# Mutational analysis of a minibinder against an actinomycete plasmid activator

The target was the plasmid replication, integration and excision activator from Actinomycetes.

Target sequence: MPSYAIDSKRQPMTATGIVEPVFEWEETPDGRRRPSETQARNEATGMPLWQVEVLYTQVVFGRRSTATAMVTVDAEEEPKPRDLSPIGFVALRAEVRVNKAGGITEYWNAESVLLPSSSSKPAGAGNPNDKAAA

Starting binder sequence: SRLRRVLRVIRRYYRRLLAAFRHLAEQQGSDRIEFRDIRILFPRLFQSRLGVPDDDEGVQEVISELEEIARRNGGEIDYEDFARFLERLVRRVQ

Predicted starting complex, target first:
Amino acid sequence: MPSYAIDSKRQPMTATGIVEPVFEWEETPDGRRRPSETQARNEATGMPLWQVEVLYTQVVFGRRSTATAMVTVDAEEEPKPRDLSPIGFVALRAEVRVNKAGGITEYWNAESVLLPSSSSKPAGAGNPNDKAAA
Amino acid sequence: SRLRRVLRVIRRYYRRLLAAFRHLAEQQGSDRIEFRDIRILFPRLFQSRLGVPDDDEGVQEVISELEEIARRNGGEIDYEDFARFLERLVRRVQ
């Protein structure tokens, strides 16, 4: 399946604040498939997989619009991006598949989350401002 | 009430909502955003902060009010109208 490296700096993304663990699929006793209780791990690193929800701009047939995607990353702990804030990724990739209906399905993954406001400041001073203020 | 709780979240995240609007508008190269694009901020924020579903009555009321503003502007919203909308909602919180 074709996979493409995406320049995260040229593909701006906004985190929604939603992050979910990725679970391994299992077959139920009645033959159906569903997510199990076992979190999937990156085979190469052994770290748990997470999906980080993002918003980004895409162009389809010449029209710009806001799209939603889940970016899969592996990390020891759940990533905690700020809601509605810019977010970046290290080694961002998009894998393209053709679905059974002949359409395109995109799977996004990255090595890690890269927060744009991160600097040499102490971690406690870098907390996002979750409150609206005048 | 269901509306009151979502309005409190809007008050808390007012500046972040404005910044998100500007960020999305910049990505699209425009000072206006179509309603269908900008509306997503609200259910995503409310899901993140309150765990409420998209069809929550309070969530839908906020979206419906924004849609009405967009209708008056050809289905789009600029920053000024978005800011006024948020200010109006914040004032409704006791």
């Amino acid at each position: 399946m074709p996979s493409y490296a995406i320049d995260s700096k040229r593909q701006p993304m906004t985190a929604t604040g939603i992050v979910e663990p990725v679970f391994e699929w299992e077959e139920t006793p009645d033959g159906r498939r569903r997510p199990s209780e076992t979190q999937a791990r990156n085979e190469a690193t052994g770290m748990p997989l997470w999906q980080v929800e993002v918003l980004y701009t895409q162009v389809v047939f010449g029209r710009r619009s806001t799209a939603t995607a889940m970016v899969t990353v592996d990390a020891e702990e759940e990533p905690k991006p700020r809601d509605l804030s810019p977010i970046g990724f290290v080694a961002l990739r998009a894998e393209v598949r053709v679905n059974k209906a002949g359409g395109i399905t995109e799977y996004w993954n990255a090595e890690s989350v890269l927060l744009p406001s991160s600097s040499s400041k102490p971690a406690g001073a870098g907390n996002p401002n979750d409150k609206a203020a005048a | 009430s269901r509306l009151r709780r979502v309005l409190r979240v809007i008050r808390r995240y007012y500046r972040r909502l404005l910044a998100a609007f500007r960020h999305l508008a910049e990505q699209q190269g425009s000072d206006r955003i179509e309603f269908r694009d900008i509306r997503i901020l609200f259910p995503r924020l409310f899901q993140s902060r309150l765990g409420v579903p998209d069809d929550d009555e309070g969530v839908q009321e906020v979206i419906s009010e924004l849609e009405e503003i967009a209708r008056r502007n050809g289905g789009e919203i600029d920053y000024e109208d978005f800011a006024r909308f948020l200010e109006r909602l914040v004032r409704r919180v006791q």

Every structure described here was computed, and every gain, loss or neutral effect is a prediction rather than a measurement.

## 1. Candidate p.Asp37His

The mutation p.Asp37His, in binder helix 2, underperformed the starting design by a wide margin in silico. Asp37 had rested against the target's Ser65 and Thr66 and hydrogen-bonded to the Thr66 backbone. With histidine, no reliable complex was predicted, perhaps because a rigid ring fitted poorly against this strand.

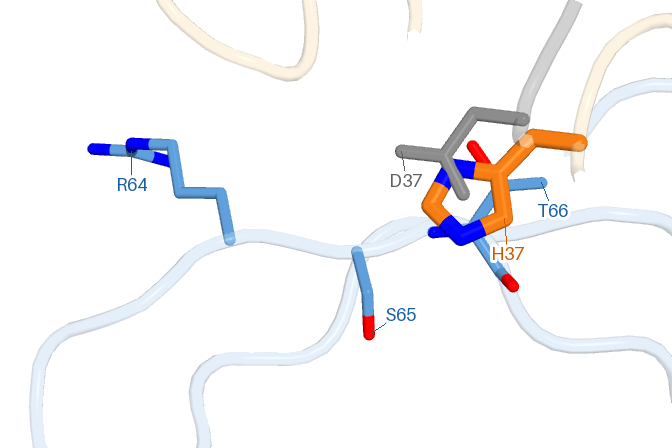
Close-up of p.Asp37His near target Arg64, Ser65 and Thr66, with the old side chain gray, the new one orange and target residues blue. The close-ups each come from a single predicted structure, whose polar contacts are dashed; the text counts only contacts that most of the models share.

## 2. Candidate p.Arg16Met

In helix 1, p.Arg16Met greatly underperformed the starting design. Arg16 had hydrogen-bonded to the backbone of target Asp83 and lain against Leu84. Methionine offers length without a charged, hydrogen-bonding tip, which may explain why its placement on the target was uncertain.

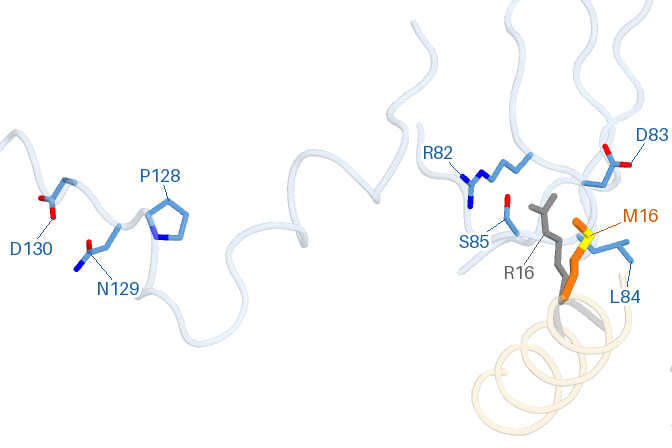
The p.Arg16Met site with target Arg82, Asp83, Leu84 and Ser85.

## 3. Candidate p.Gln27Phe

With p.Gln27Phe in helix 1, the binder heavily underperformed the starting design. Gln27 had touched target Pro12 and hydrogen-bonded to Thr57. Phenylalanine cannot form that bond and adds bulk, and both may have contributed to the lack of a dependable binding mode.

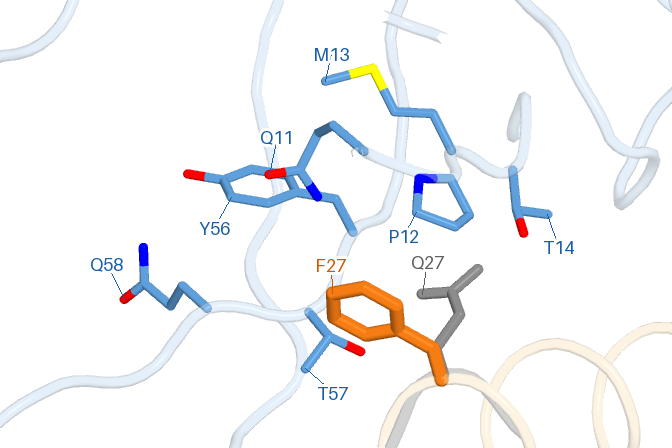
Overlay of p.Gln27Phe on the earlier complex, near target Pro12, Tyr56 and Thr57.

## 4. Candidate p.His23Phe

The helix 1 mutation p.His23Phe outperformed the starting design in silico and was carried forward. His23 had hydrogen-bonded to target Thr14 and contacted Pro86. Phenylalanine gave up the bond but met both Pro12 and Pro86. Aromatic rings pair well with prolines, so the added nonpolar contact probably outweighed the loss.

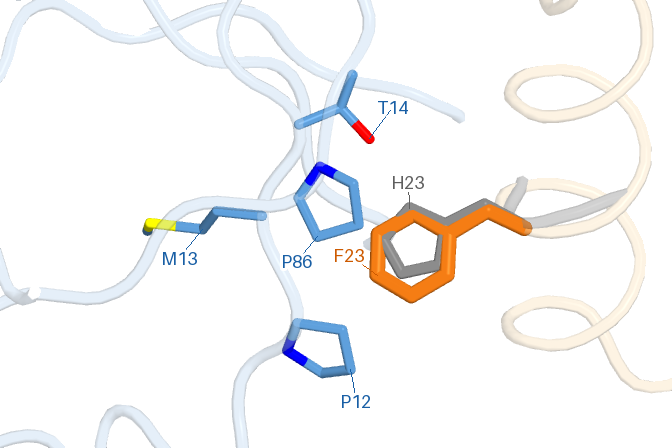
The p.His23Phe site among target Pro12, Met13, Thr14 and Pro86.

## 5. Candidate p.Arg49Lys

Adding p.Arg49Lys in helix 2 roughly matched the best design so far, and the mutation was not kept. Lysine preserved arginine's salt bridge with target Asp83, suggesting that either long, positive side chain could serve.

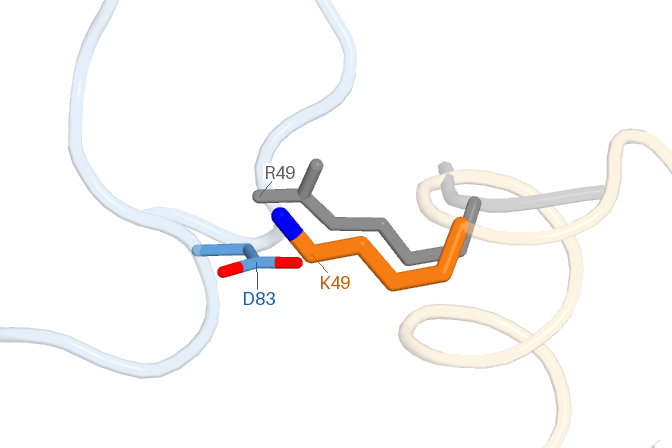
The p.Arg49Lys site opposite target Asp83.

## 6. Candidate p.Arg16Phe

The p.Arg16Phe candidate underperformed the best design so far by a large margin. In that design, Arg16 lay near the like-charged target Arg82, but it also touched Leu84 and held Asp83 by a salt bridge and a backbone hydrogen bond. Phenylalanine can supply neither polar interaction, a likely reason that no trustworthy complex emerged.

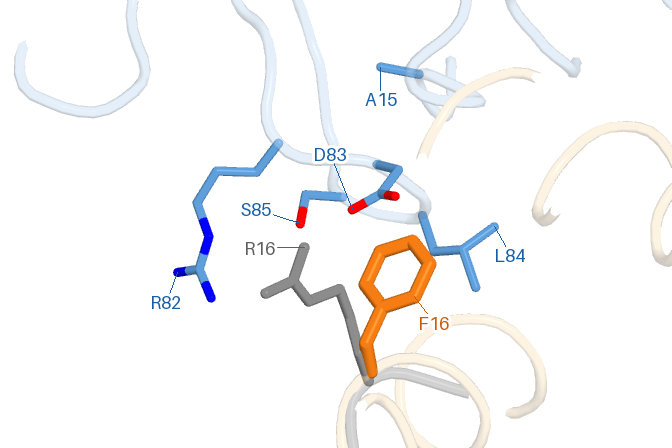
Overlay of p.Arg16Phe on the earlier complex, beside target Arg82, Asp83 and Leu84.

## 7. Candidate p.Gln27Ala

Shortening a helix 1 side chain with p.Gln27Ala gave a binder that underperformed the best design so far. Alanine still touched target Pro12 but lost glutamine's hydrogen bonds to the side chain and backbone of Thr57. Binder Phe23 gained contact with target Met13, apparently without compensating. Together with the phenylalanine result, this pointed to a role for the amide.

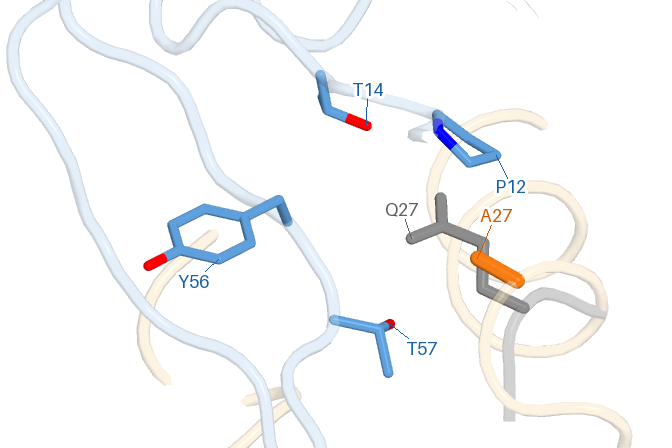
The p.Gln27Ala site with target Pro12, Thr14, Tyr56 and Thr57.

## 8. Candidate p.Gln28Ala

At the next position, p.Gln28Ala underperformed the best design so far in silico. Gln28 had leaned on target Thr57 and Arg64 and hydrogen-bonded to Thr66. Alanine only grazed Thr57 and Arg64 and lacked the bond, so reach and polarity both seemed useful here.

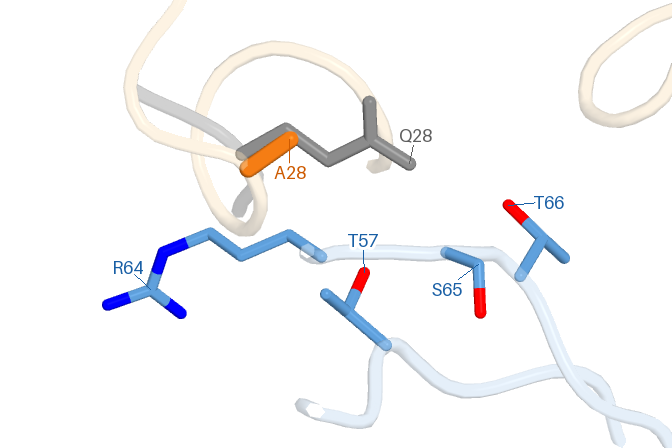
The p.Gln28Ala site facing target Thr57, Arg64, Ser65 and Thr66.

## 9. Candidate p.Ala20Phe

Introducing p.Ala20Phe into helix 1 made the binder greatly underperform the best design so far. Ala20 had just brushed target Leu84, whereas phenylalanine reached Thr14 and Leu55. Binder Tyr13 gained a hydrogen bond to target Asp83, and Ile40 met target Thr66. However, Phe23 left target Pro86, and Gln27 lost its bond to the Thr57 backbone. The ring seemingly made its contacts by unsettling more valuable ones.

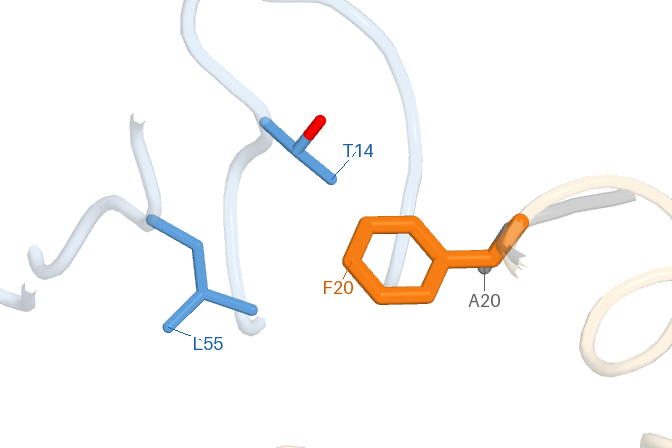
The p.Ala20Phe site near target Thr14 and Leu55, with the old binder superimposed on the new complex.

## 10. Candidate p.Leu45Val

In helix 2, p.Leu45Val markedly underperformed the best design so far. Valine, like leucine, contacted target Leu84, but binder Arg16 lost its hydrogen bond to the Asp83 backbone. The shorter, β-branched residue may have shifted the packing or weakened the helix, although the contacts did not fully explain so large a decline.

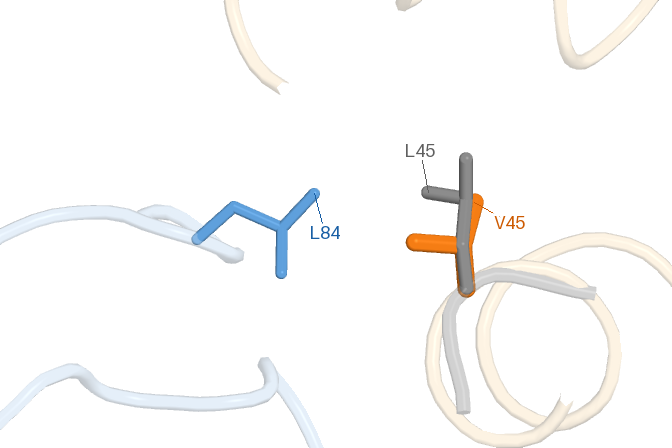
The p.Leu45Val site at target Leu84, with the old binder superimposed on the new complex.

## 11. Candidate p.Asp37Gln

The mutation p.Asp37Gln performed on a par with the best design so far and was not retained. Glutamine shifted the packing from target Ser65 and Thr66 to Arg64 and Ser65, while a hydrogen bond involving backbone still linked it to Thr66. Binder Ile40, Leu45 and Ser48 gained contacts, whereas Arg16 left target Leu84, and Gln27 and Gln28 lost hydrogen bonds. These changes may have cancelled out, and a negative charge appeared dispensable here.

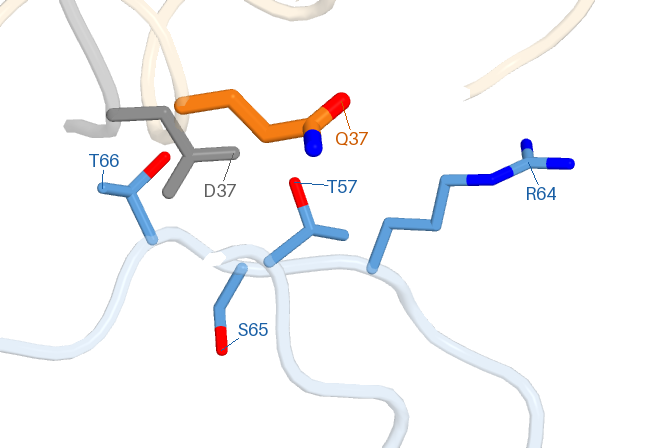
The p.Asp37Gln site with target Thr57, Arg64, Ser65 and Thr66.

## 12. Candidate p.Arg49Tyr

With p.Arg49Tyr, the candidate underperformed the best design so far severely in silico. Tyrosine cannot reproduce arginine's salt bridge to target Asp83, and the complex could not be modelled with confidence. Since lysine had been tolerated, positive charge was probably the missing property.

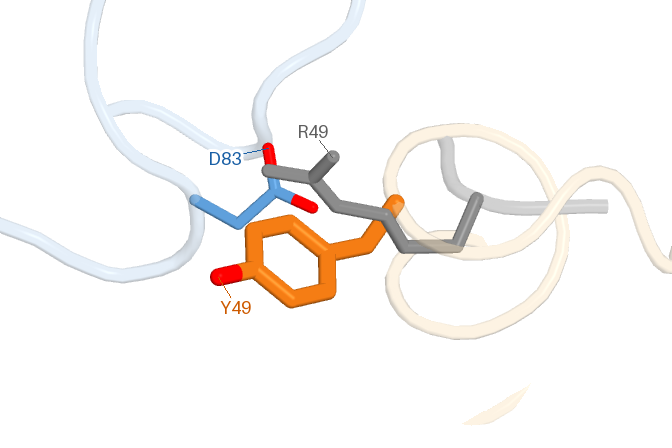
The p.Arg49Tyr site opposite target Asp83.

## 13. Candidate p.Arg44Met

The helix 2 mutation p.Arg44Met substantially underperformed the best design so far. Arg44 had lain along target Thr16 and Glu53, forming a salt bridge with the latter. Methionine resembles arginine's nonpolar stem, yet it yielded no reliable docking arrangement, suggesting that the charged tip mattered.

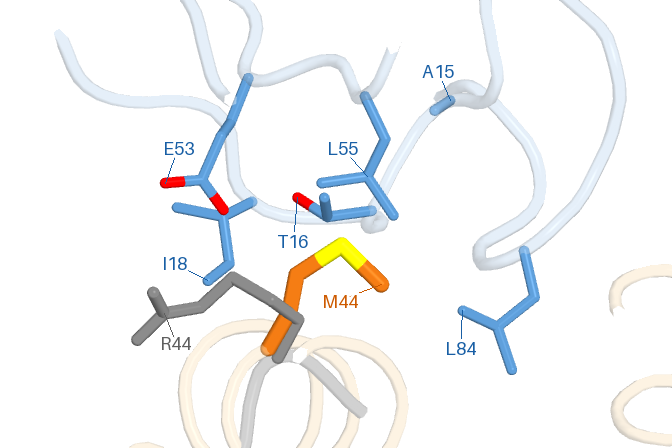
Overlay of p.Arg44Met on the earlier complex, among target Thr16, Ile18, Glu53 and Leu55.

## 14. Candidate p.Ser48Asn

Placing p.Ser48Asn in helix 2 outperformed the best design so far in silico, and the mutation joined p.His23Phe. Serine had hydrogen-bonded to target Asp83. Asparagine kept that bond, added one to the Thr16 backbone and settled against Gly17 and Asp83. Binder Ala20 and Leu24 also closed in on target Leu84 and Leu55, respectively. An amide can both donate and accept hydrogen bonds, and its extra reach probably let it bridge the two target loops.

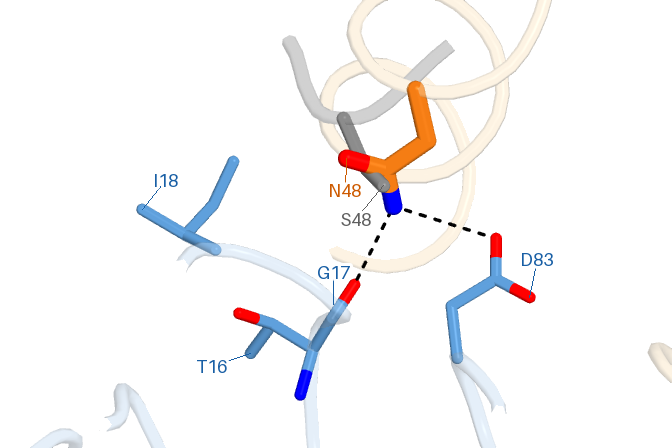
The p.Ser48Asn site among target Thr16, Gly17, Ile18 and Asp83.

## 15. Candidate p.Ile40Leu

Exchanging isomers in helix 2, p.Ile40Leu underperformed the best design so far. Leucine kept isoleucine's contact with target Leu55 and added Thr66, while binder Phe23 reached target Thr14. However, binder Arg16, Ala20 and Leu24 lost their packing against target Arg82, Leu84 and Leu55, respectively. The altered branching may have loosened the seating of helix 1.

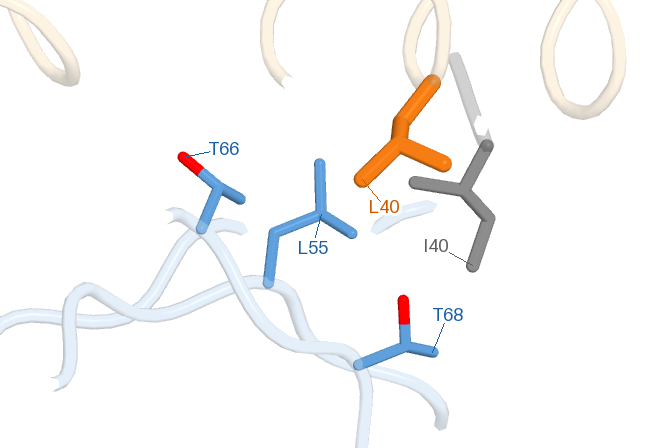
The p.Ile40Leu site facing target Leu55, Thr66 and Thr68.

## 16. Candidate p.Ala20Thr

The p.Ala20Thr binder underperformed the best design so far by a wide margin. Threonine replaced alanine's packing against target Leu84 with a hydrogen bond to that residue's backbone. Meanwhile, binder Arg16 lost its packing against target Arg82, and Leu24 parted from target Leu55. As with phenylalanine, the position seemed to have little room for anything larger than alanine.

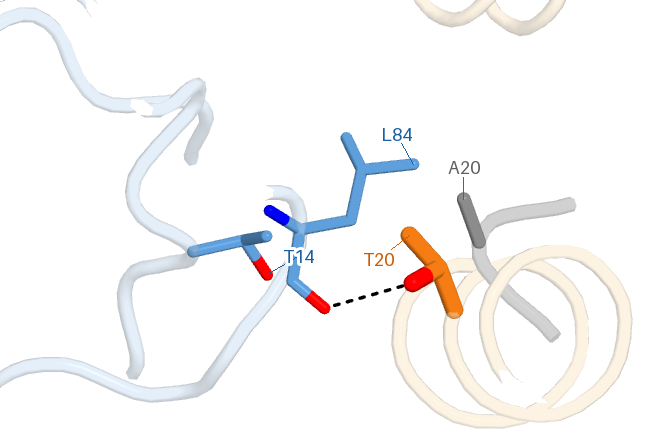
The p.Ala20Thr site beside target Thr14 and Leu84.

## 17. Candidate p.Arg16Asn

In silico, p.Arg16Asn greatly underperformed the best design so far. Asparagine kept the hydrogen bond to the backbone of target Asp83 but lost the salt bridge and the packing against Arg82 and Leu84. Binder Phe23 and Leu45 gained contacts, while Ala20, Leu24 and Arg44 lost some. The backbone bond alone thus seemed insufficient, and all three replacements suggested a need for arginine's combination of length and charge.

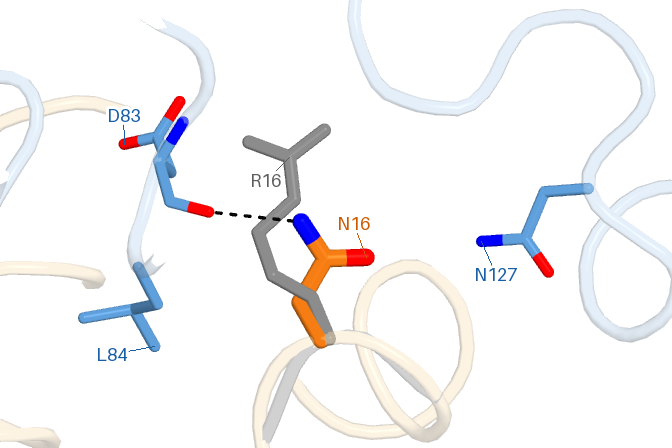
The p.Arg16Asn site near target Asp83 and Leu84, with the old binder superimposed on the new complex.

## The resulting design and the target's preferences

The best design overall carried p.His23Phe + p.Ser48Asn. It far outperformed the starting design in silico, and its interface was predicted with confidence.

Final binder sequence: SRLRRVLRVIRRYYRRLLAAFRFLAEQQGSDRIEFRDIRILFPRLFQNRLGVPDDDEGVQEVISELEEIARRNGGEIDYEDFARFLERLVRRVQ

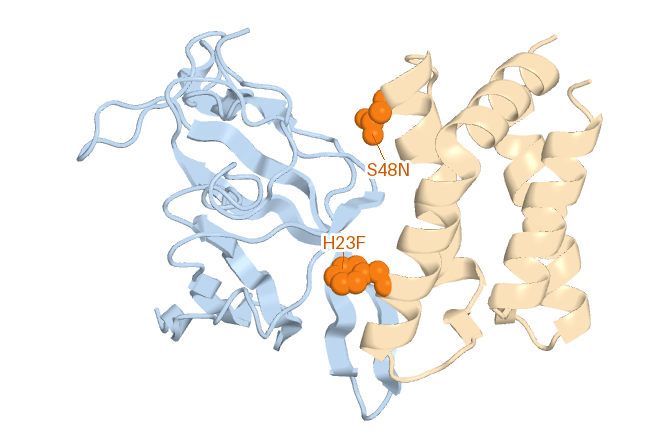
The whole final complex, with the target pale blue, the binder pale orange and the mutated side chains as orange spheres.

The predictions favored positive charges facing the target's acidic residues: binder Arg16 and either arginine or lysine at position 49 for Asp83, and Arg44 for Glu53. They also favored well-placed amides, with Gln27 bonding to target Thr57, Gln28 to Thr66, and Asn48 to Thr16 and Asp83. Position 37 accepted aspartate or glutamine beside target Thr66.

Among nonpolar contacts, the predictions preferred Phe23 against target Pro12 and Pro86, a small Ala20 and a full-length Leu45 at target Leu84, and Ile40 at target Leu55. They argued against neutralizing binder positions 16, 44 or 49, trimming the glutamines, enlarging position 20, changing the shape of positions 40 or 45, and placing rings at 27 or 37. New contacts generally did not help when they displaced established ones.